# Substitutions in an antibody Fv against a Tenacibaculum lipocalin-like protein

Target, a lipocalin-like domain-containing protein from Tenacibaculum: MKKKAIVIILLWLGCGSAFSQEISTQIIGKWKLKEVGMMGQKGSPLEVFGVAEAYQEYTKPNKFTGFLGEKVTGKFKIDKAANKIEIDVNNESTIFKIKTFTTKNMVLNLKTEEGVITLYYEKVTK

Starting Fv (heavy chain H: and light chain L:, each numbered sequentially): VH: QVQLVQSGAEVKKPGASVKVSCKASGYTSSFLLINWMRQAPGQGLEWMGWILVNNGRTTYADKFQGRVTFTLDTSISTAYMELSRLRSDDTAVYYCARNPRHSVIVIAYWGQGTLVTVSS VL: DVVMTQSPLSLPVTLGQPASISCRSSQSLLKFIARNFFHWYLQKPGQSPQLLIYLATKRASGVPDRFSGSGSGTDFTLKISRVEAEDVGVYYCMQFSFSQNTFGQGTKLEIK

Modelled complex:
Amino acid sequence: MKKKAIVIILLWLGCGSAFSQEISTQIIGKWKLKEVGMMGQKGSPLEVFGVAEAYQEYTKPNKFTGFLGEKVTGKFKIDKAANKIEIDVNNESTIFKIKTFTTKNMVLNLKTEEGVITLYYEKVTK
Amino acid sequence: QVQLVQSGAEVKKPGASVKVSCKASGYTSSFLLINWMRQAPGQGLEWMGWILVNNGRTTYADKFQGRVTFTLDTSISTAYMELSRLRSDDTAVYYCARNPRHSVIVIAYWGQGTLVTVSS
Amino acid sequence: DVVMTQSPLSLPVTLGQPASISCRSSQSLLKFIARNFFHWYLQKPGQSPQLLIYLATKRASGVPDRFSGSGSGTDFTLKISRVEAEDVGVYYCMQFSFSQNTFGQGTKLEIK
């Protein structure tokens, strides 16, 4: 009884550590915004923001670049325990909750006064 | 051609309600916001809120929260703005406006305006 | 609350001369995703407002190239390179967000 419980706990702890390091490494690169979910609807960056292109770019050690019609630069930090990305641009903090993360796709939630904005990113391979 | 046609001018007494209609024609899109604004005589523009035609979700400006209601009748492509407990400083031209097909964040097409006069 | 402050409020201009209108926001509009968007409108006498410039710099369909917009963050400018009689009216700056839209007070452009 107790031996099975201990094994489960140890495996869970090991997986958590590998997952955190994997995100910190795999997030590096450029991510193109494909879709935006808001107000109970989905749309393209063009339909929602009036921009043909939008992206996030993460560069070692902690540089963030965002583009939504204008380029902004700042710093990022991954909060493994809370599954969050903190972005600081012009002394303004934005916190994304990581909903899904793979080598090719990243889905982020942003809480606003009008509800949750869901951002669907695809990694640029070149 | 995109067109928004509003209902005619109204005269109301203080304490009454008014319901302004806005018939939208033109295109469909993934997002269609109908925004409502007003303009008191000789004054600037004031935003009252929006309704998302796709699912009826609304947002009201804080000043109007509790007094304004936006509704839809999609069978006739018409949005409504109802303002209750009218007072003399609600006298204004009321506008509906919507986004173009290419962006929800741009208020591009405006109705002709509806004058609402509140007087005893 | 985002307050938009225009300057000047009254702008008499000689035909053919340039004009410039400033708009300042109480908060930076340059944010990553939860950003506020900036537009310019013209309300000609007796007419509904019409979109002139969207996203601070982009001319709306049918707007002459003598109109240009610039600025980012808190400070925005509308310029008319050569004022024509048809440019008379009240110019409004506006910030858009999904939770709040606010207009400037208006700048009345007149031919002197």
């Amino acid at each position: 009884m107790k031996k099975k419980a201990i094994v489960i706990i140890l495996l869970w702890l090991g997986c958590g550590s590998a997952f955190s390091q994997e995100i910190s490494t795999q997030i590096i690169g450029k991510w193109k915004l494909k879709e935006v979910g808001m107000m109970g609807q989905k749309g393209s960056p063009l339909e929602v923001f009036g921009v043909a292109e939008a992206y996030q770019e993460y560069t070692k050690p902690n540089k963030f670049t965002g583009f939504l019609g204008e380029k902004v630069t700042g710093k990022f930090k991954i909060d493994k325990a809370a599954n969050k990305i903190e972005i600081d641009v012009n002394n303004e903090s934005t916190i994304f909750k990581i909903k899904t993360f793979t080598t090719k796709n990243m889905v982020l939630n942003l809480k606003t006064e009008e509800g949750v904005i869901t951002l669907y990113y695809e990694k640029v391979t070149k | 051609q995109v067109q928004l046609v509003q209902s005619g001018a109204e005269v109301k007494k203080p304490g009454a309600s008014v319901k302004v209609s806005c018939k939208a024609s033109g295109y469909t899109s993934s997002f269609l916001l109908i925004n409502w604004m007003r303009q008191a005589p000789g004054q600037g523009l004031e935003w009252m809120g929006w309704i998302l035609v796709n699912n009826g979700r609304t947002t009201y400006a804080d000043k109007f929260q509790g007094r304004v209601t936006f509704t839809l009748d999609t069978s006739i492509s018409t949005a409504y703005m109802e303002l209750s407990r009218l007072r003399s400083d609600d006298t204004a031209v009321y506008y509906c406006a919507r986004n173009p097909r290419h962006s929800v964040i741009v208020i591009a097409y405006w109705g002709q305006g509806t004058l609402v006069t509140v007087s005893s | 609350d985002v307050v938009m402050t225009q300057s000047p409020l009254s702008l008499p201009v000689t035909l053919g001369q340039p004009a410039s209108i400033s708009c300042r926001s109480s908060q930076s509009l340059l944010k990553f995703i939860a950003r506020n968007f900036f537009h310019w409108y013209l309300q000609k006498p007796g007419q509904s407002p019409q979109l002139l410039i969207y996203l601070a710099t982009k001319r709306a369909s049918g707007v002459p190239d003598r109109f240009s917009g610039s600025g980012s963050g808190t400070d925005f400018t509308l310029k008319i390179s050569r004022v024509e009689a048809e440019d008379v009216g009240v110019y409004y700056c506006m910030q858009f967000s999904f939770s709040q839209n606010t207009f400037g007070q208006g700048t009345k452009l007149e031919i002197k």

All structures here are computed models, and the binding outcomes drawn from them are predictions, not measurements.

## 1. H:N55->W

H:N55, in CDR-H2, hydrogen-bonds to the backbone of target M39. With tryptophan in its place, the binder is predicted to fall far short of the starting design. The variant has no reliable modeled pose, so the cause is uncertain, but a bulky indole may not fit where a small amide meets the backbone.

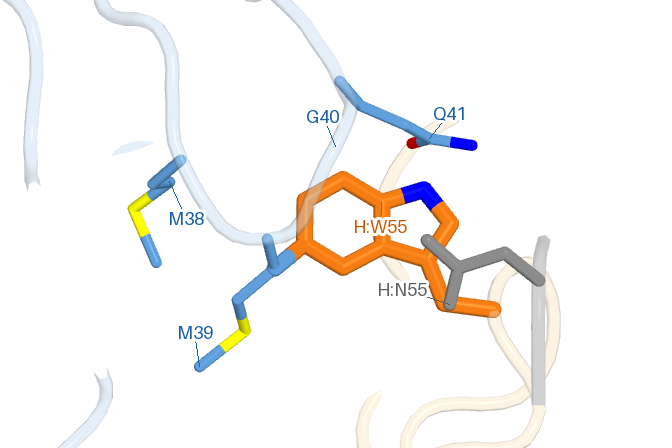
H:N55->W beside target M39, G40 and Q41, with the old side chain gray, the new one orange and target residues blue. These views use one predicted model apiece and draw its polar contacts as dashes; the text goes by what most predictions agree on, which may be fewer bonds.

## 2. H:V104->I

In CDR-H3, H:V104 rests against target V48 and forms a main-chain hydrogen bond with E47. If the binder acquires isoleucine, the complex is expected to be about as stable as before. Both contacts persist, suggesting that the extra carbon adds little. Valine stays.

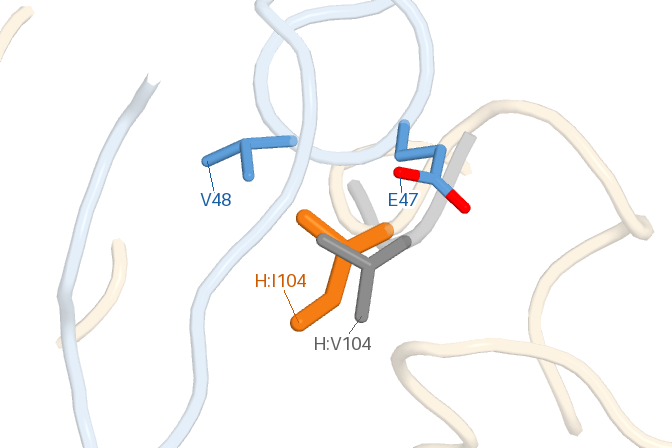
H:V104->I with target E47 and V48.

## 3. H:I105->Y

H:I105, also in CDR-H3, lies against target F49. What tyrosine produces is tighter predicted binding. Its ring reaches both V48 and F49, while H:S30 gains backbone hydrogen bonds to target Q41 and E47. These additions may outweigh the contacts lost at H:R57 and L:L30. The substitution is carried forward.

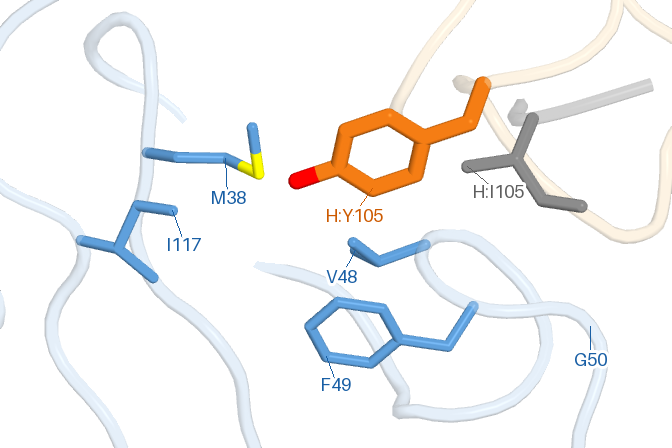
H:I105->Y with target M38, V48 and F49.

## 4. L:L30->Y and L:I33->L

In CDR-L1, L:L30 now only grazes target E92, and L:I33 touches F96. After both substitutions, predicted affinity is level with the best design so far. L:Y30 leans on E92, and L:L33 reaches target F64 as well as F96. The added contacts bring no evident benefit, and neither change is kept.

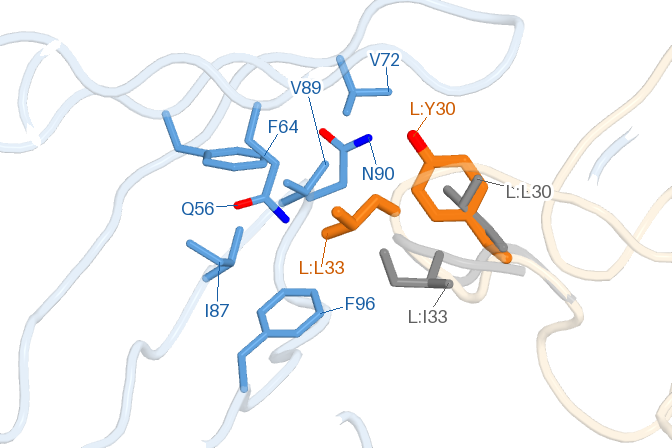
L:L30->Y and L:I33->L near target F64, N90 and F96, with the old binder overlaid on the new pose.

## 5. H:S30->G and H:Y105->F

H:S30, in CDR-H1, hydrogen-bonds to target Q41 and E47, while H:Y105 covers V48 and F49. With both substitutions in place, the binder is predicted to underperform the best design so far. Glycine gives up the serine's bonds, whereas phenylalanine keeps the ring contacts and adds target M38. Lost polar interactions may be responsible, but this variant alone cannot separate the two changes. Both are dropped.

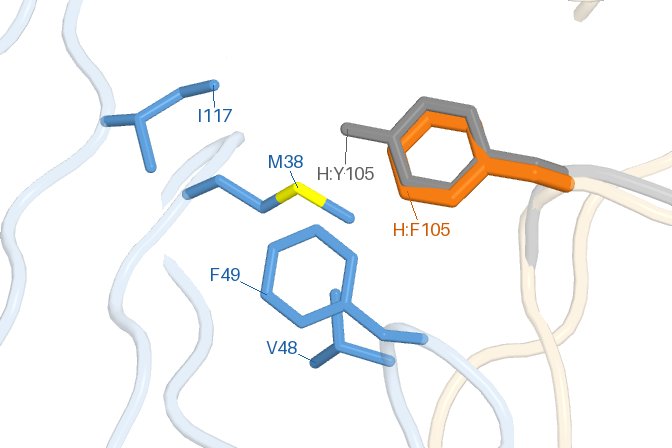
H:Y105->F with target M38, V48 and F49.

## 6. L:L30->V

L:L30 makes only glancing contact with target E92. With valine there, the modeled complex is about as stable as before. Valine also just brushes E92, so the position probably contributes little in this pose. Leucine stays.

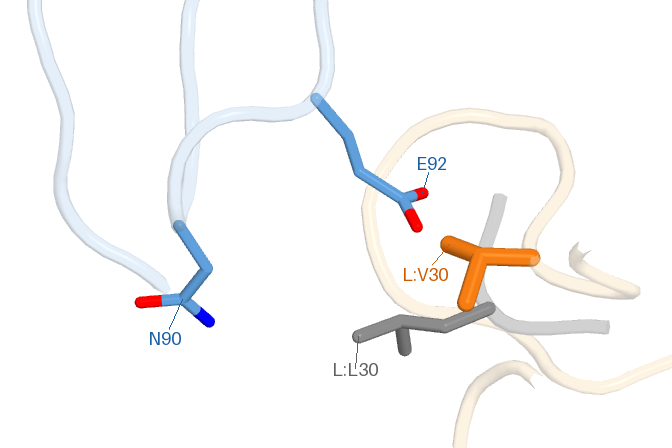
L:L30->V with target N90 and E92.

## 7. H:S30->G

H:S30, the hydrogen-bond partner of target Q41 and E47, now changes alone. The result is essentially unaltered predicted binding. Glycine again loses those bonds, so they appear dispensable, and the decline in variant 5 likely comes from H:Y105->F or from the combination. Serine is retained.

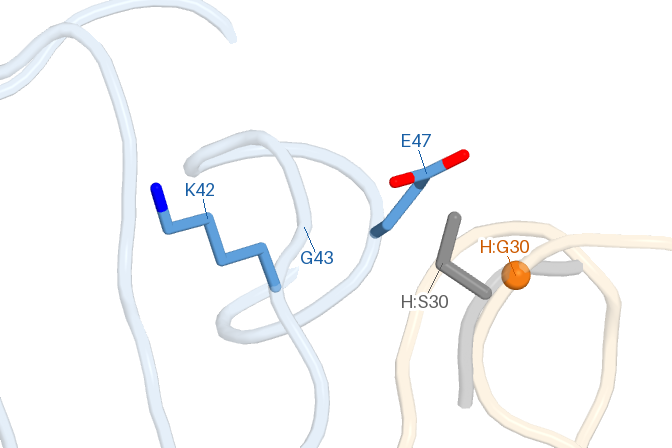
H:S30->G with target K42, G43 and E47.

## 8. L:F32->Y

L:F32, in CDR-L1, sits against target F96. After the substitution, the binder shows about the same predicted affinity as the best design so far. Tyrosine touches target F64, G66, V72 and F96. This largely nonpolar site seems to accept a hydroxyl without rewarding it, and phenylalanine stays.

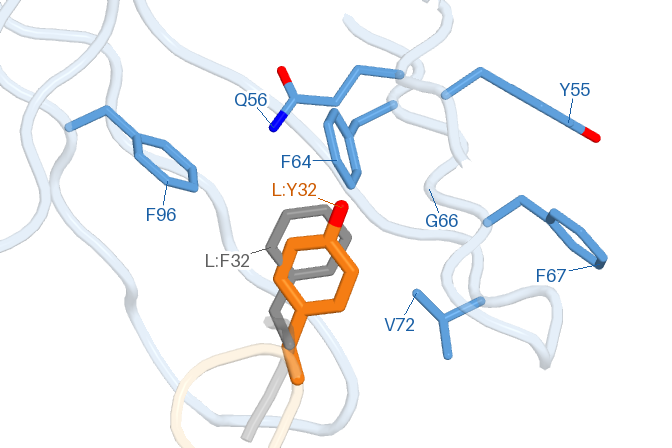
L:F32->Y among target F64, G66, V72 and F96.

## 9. H:F31->S

H:F31, in CDR-H1, nestles among target M38, M39, Q41, K42, G43 and V48. With serine in its place, the binder is predicted to perform far worse than the best design so far. No dependable pose emerges. A small polar side chain presumably cannot replace the ring's broad packing against methionine and valine, and the variant is set aside.

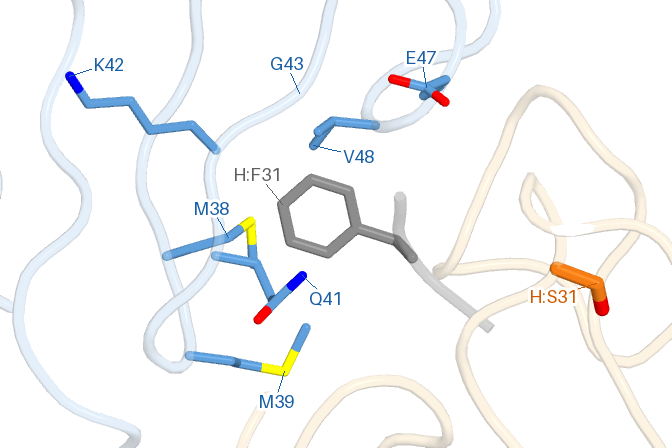
H:F31->S overlaid on the earlier design's pose, with target M38, M39, Q41 and V48.

## 10. H:H102->P and L:F98->L

H:H102, in CDR-H3, contacts target L46, and L:F98, in CDR-L3, contacts M38, M39 and E114. If the binder acquires both substitutions, the complex is expected to remain about as stable. Proline only skims target L46 through V48, while leucine keeps the ring's partners, suggesting that an aliphatic side chain can serve there. Neither is adopted.

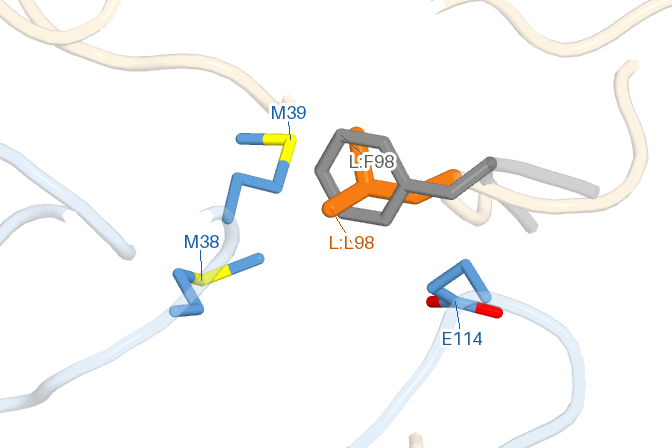
L:F98->L with target M38, M39 and E114.

## 11. H:S103->G

In CDR-H3, H:S103 pairs its backbone with that of target E47 and also hydrogen-bonds to the V48 backbone. What glycine produces is tighter predicted binding. The E47 bond survives, the V48 bond goes, and L:F98 gains contact with target I117. The contacts do not clearly explain the gain, though glycine's flexibility may ease the loop's fit against the target helix. This becomes the best design so far.

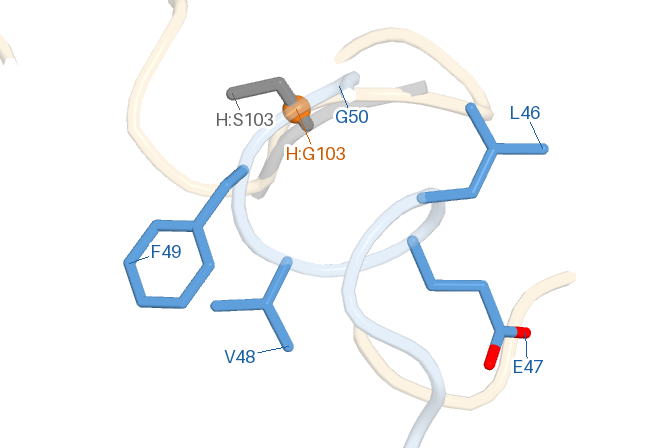
H:S103->G beside target L46, E47, V48 and F49.

## 12. H:T59->Y and L:F98->V

H:T59, in CDR-H2, scarcely reaches target E114, while L:F98 touches M38, T112, E114 and I117. After both substitutions, predicted affinity is on a par with the best design so far. Tyrosine lies against E114, and valine meets target M39 and E114. The changes may be individually neutral or may offset each other, and neither is kept.

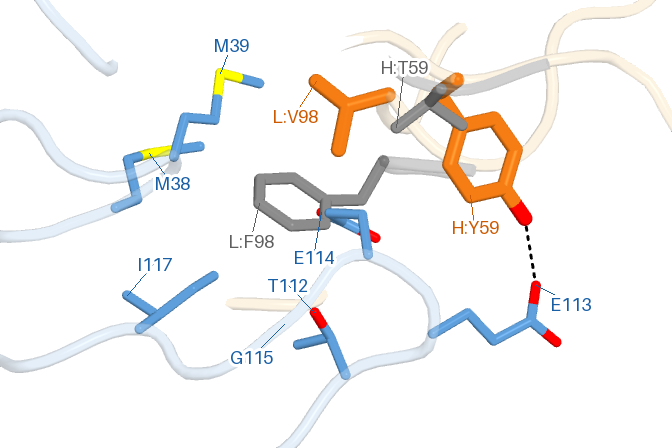
H:T59->Y and L:F98->V with target M38, M39, E114 and I117.

## 13. H:Y105->I and L:A34->P

H:Y105 now rests on target M38, and L:A34, in CDR-L1, touches L68 and V72. With both substitutions in place, the binder is predicted to outperform the best design so far. The pose shifts: H:I105 contacts target F49 and pairs with the V48 backbone, H:G103 adds a main-chain bond to target L46, and L:P34 meets target L110. Extended backbone pairing and a stiffer CDR-L1 may both help, but neither substitution can be credited alone. Both are carried forward.

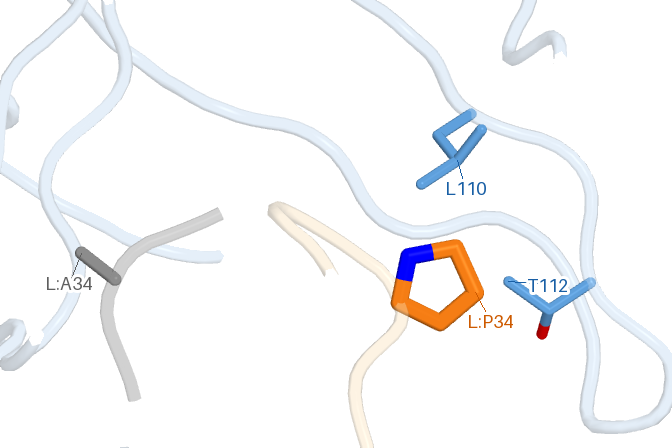
L:A34->P near target L110 and T112, with the old binder overlaid on the new pose.

## 14. H:T59->D and L:L30->N

In the shifted pose, H:T59 hydrogen-bonds to target E114, and L:L30 lies against E70 and V72. If the binder acquires both substitutions, the complex is expected to be far less stable. Neither new residue holds a lasting contact, and H:R57 loses its bond to the E114 backbone. Aspartate may repel that glutamate, and asparagine may be too polar to replace leucine's packing, but their shares are unresolved. Both are dropped.

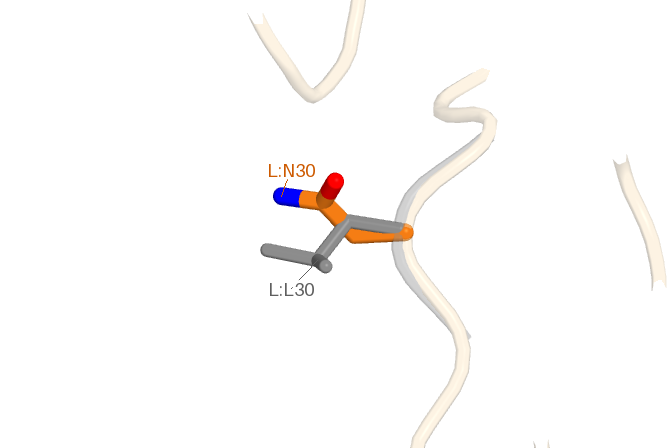
L:L30->N, with the old binder overlaid on the new pose.

## The final design and what the target favors

Variant 13 is the best overall, with far better predicted binding than the start and a confidently modeled interface. Because H:I105 is restored, it differs from the start only by H:S103->G and L:A34->P.

Final sequence: VH: QVQLVQSGAEVKKPGASVKVSCKASGYTSSFLLINWMRQAPGQGLEWMGWILVNNGRTTYADKFQGRVTFTLDTSISTAYMELSRLRSDDTAVYYCARNPRHGVIVIAYWGQGTLVTVSS VL: DVVMTQSPLSLPVTLGQPASISCRSSQSLLKFIPRNFFHWYLQKPGQSPQLLIYLATKRASGVPDRFSGSGSGTDFTLKISRVEAEDVGVYYCMQFSFSQNTFGQGTKLEIK

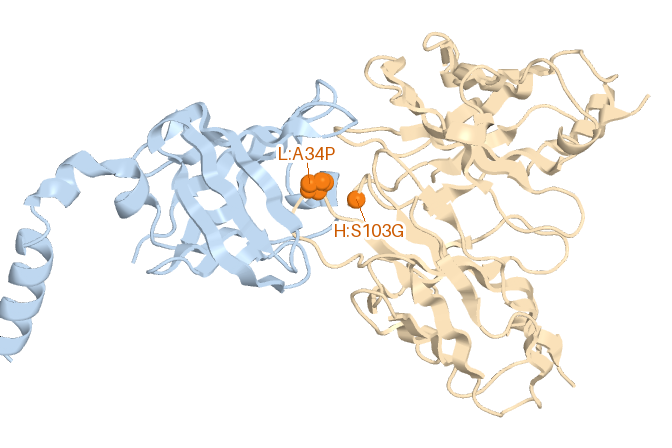
The final complex, with the target pale blue, the binder pale orange and the side chains that differ from the start as orange spheres.

The predictions favor broad nonpolar packing, with an aromatic H:F31 against target M38, M39 and V48, and a hydrophobic residue at L:98 beside the same methionines. Across the interface, target F64, V72 and F96 accept phenylalanine or tyrosine at L:32, while L:I33 and L:P34 cover target L110.

Along target L46 through F49, the models favor main-chain pairing with CDR-H3, with glycine at H:103 and valine or isoleucine at H:104. The choice at H:105 depends on context: tyrosine leads in the starting background, while the best design combines isoleucine with H:G103 and L:P34.

Polar contacts complete the modeled interface: H:N55 bonds to the target M39 backbone, H:R57 and H:T59 to E114, and L:R35 forms a salt bridge with E70, though neither arginine is varied here. The predictions argue against tryptophan's bulk at H:55, a small polar residue at H:31, and an acid at H:59 combined with a polar L:30. Extra side-chain contacts alone often leave predicted binding unchanged.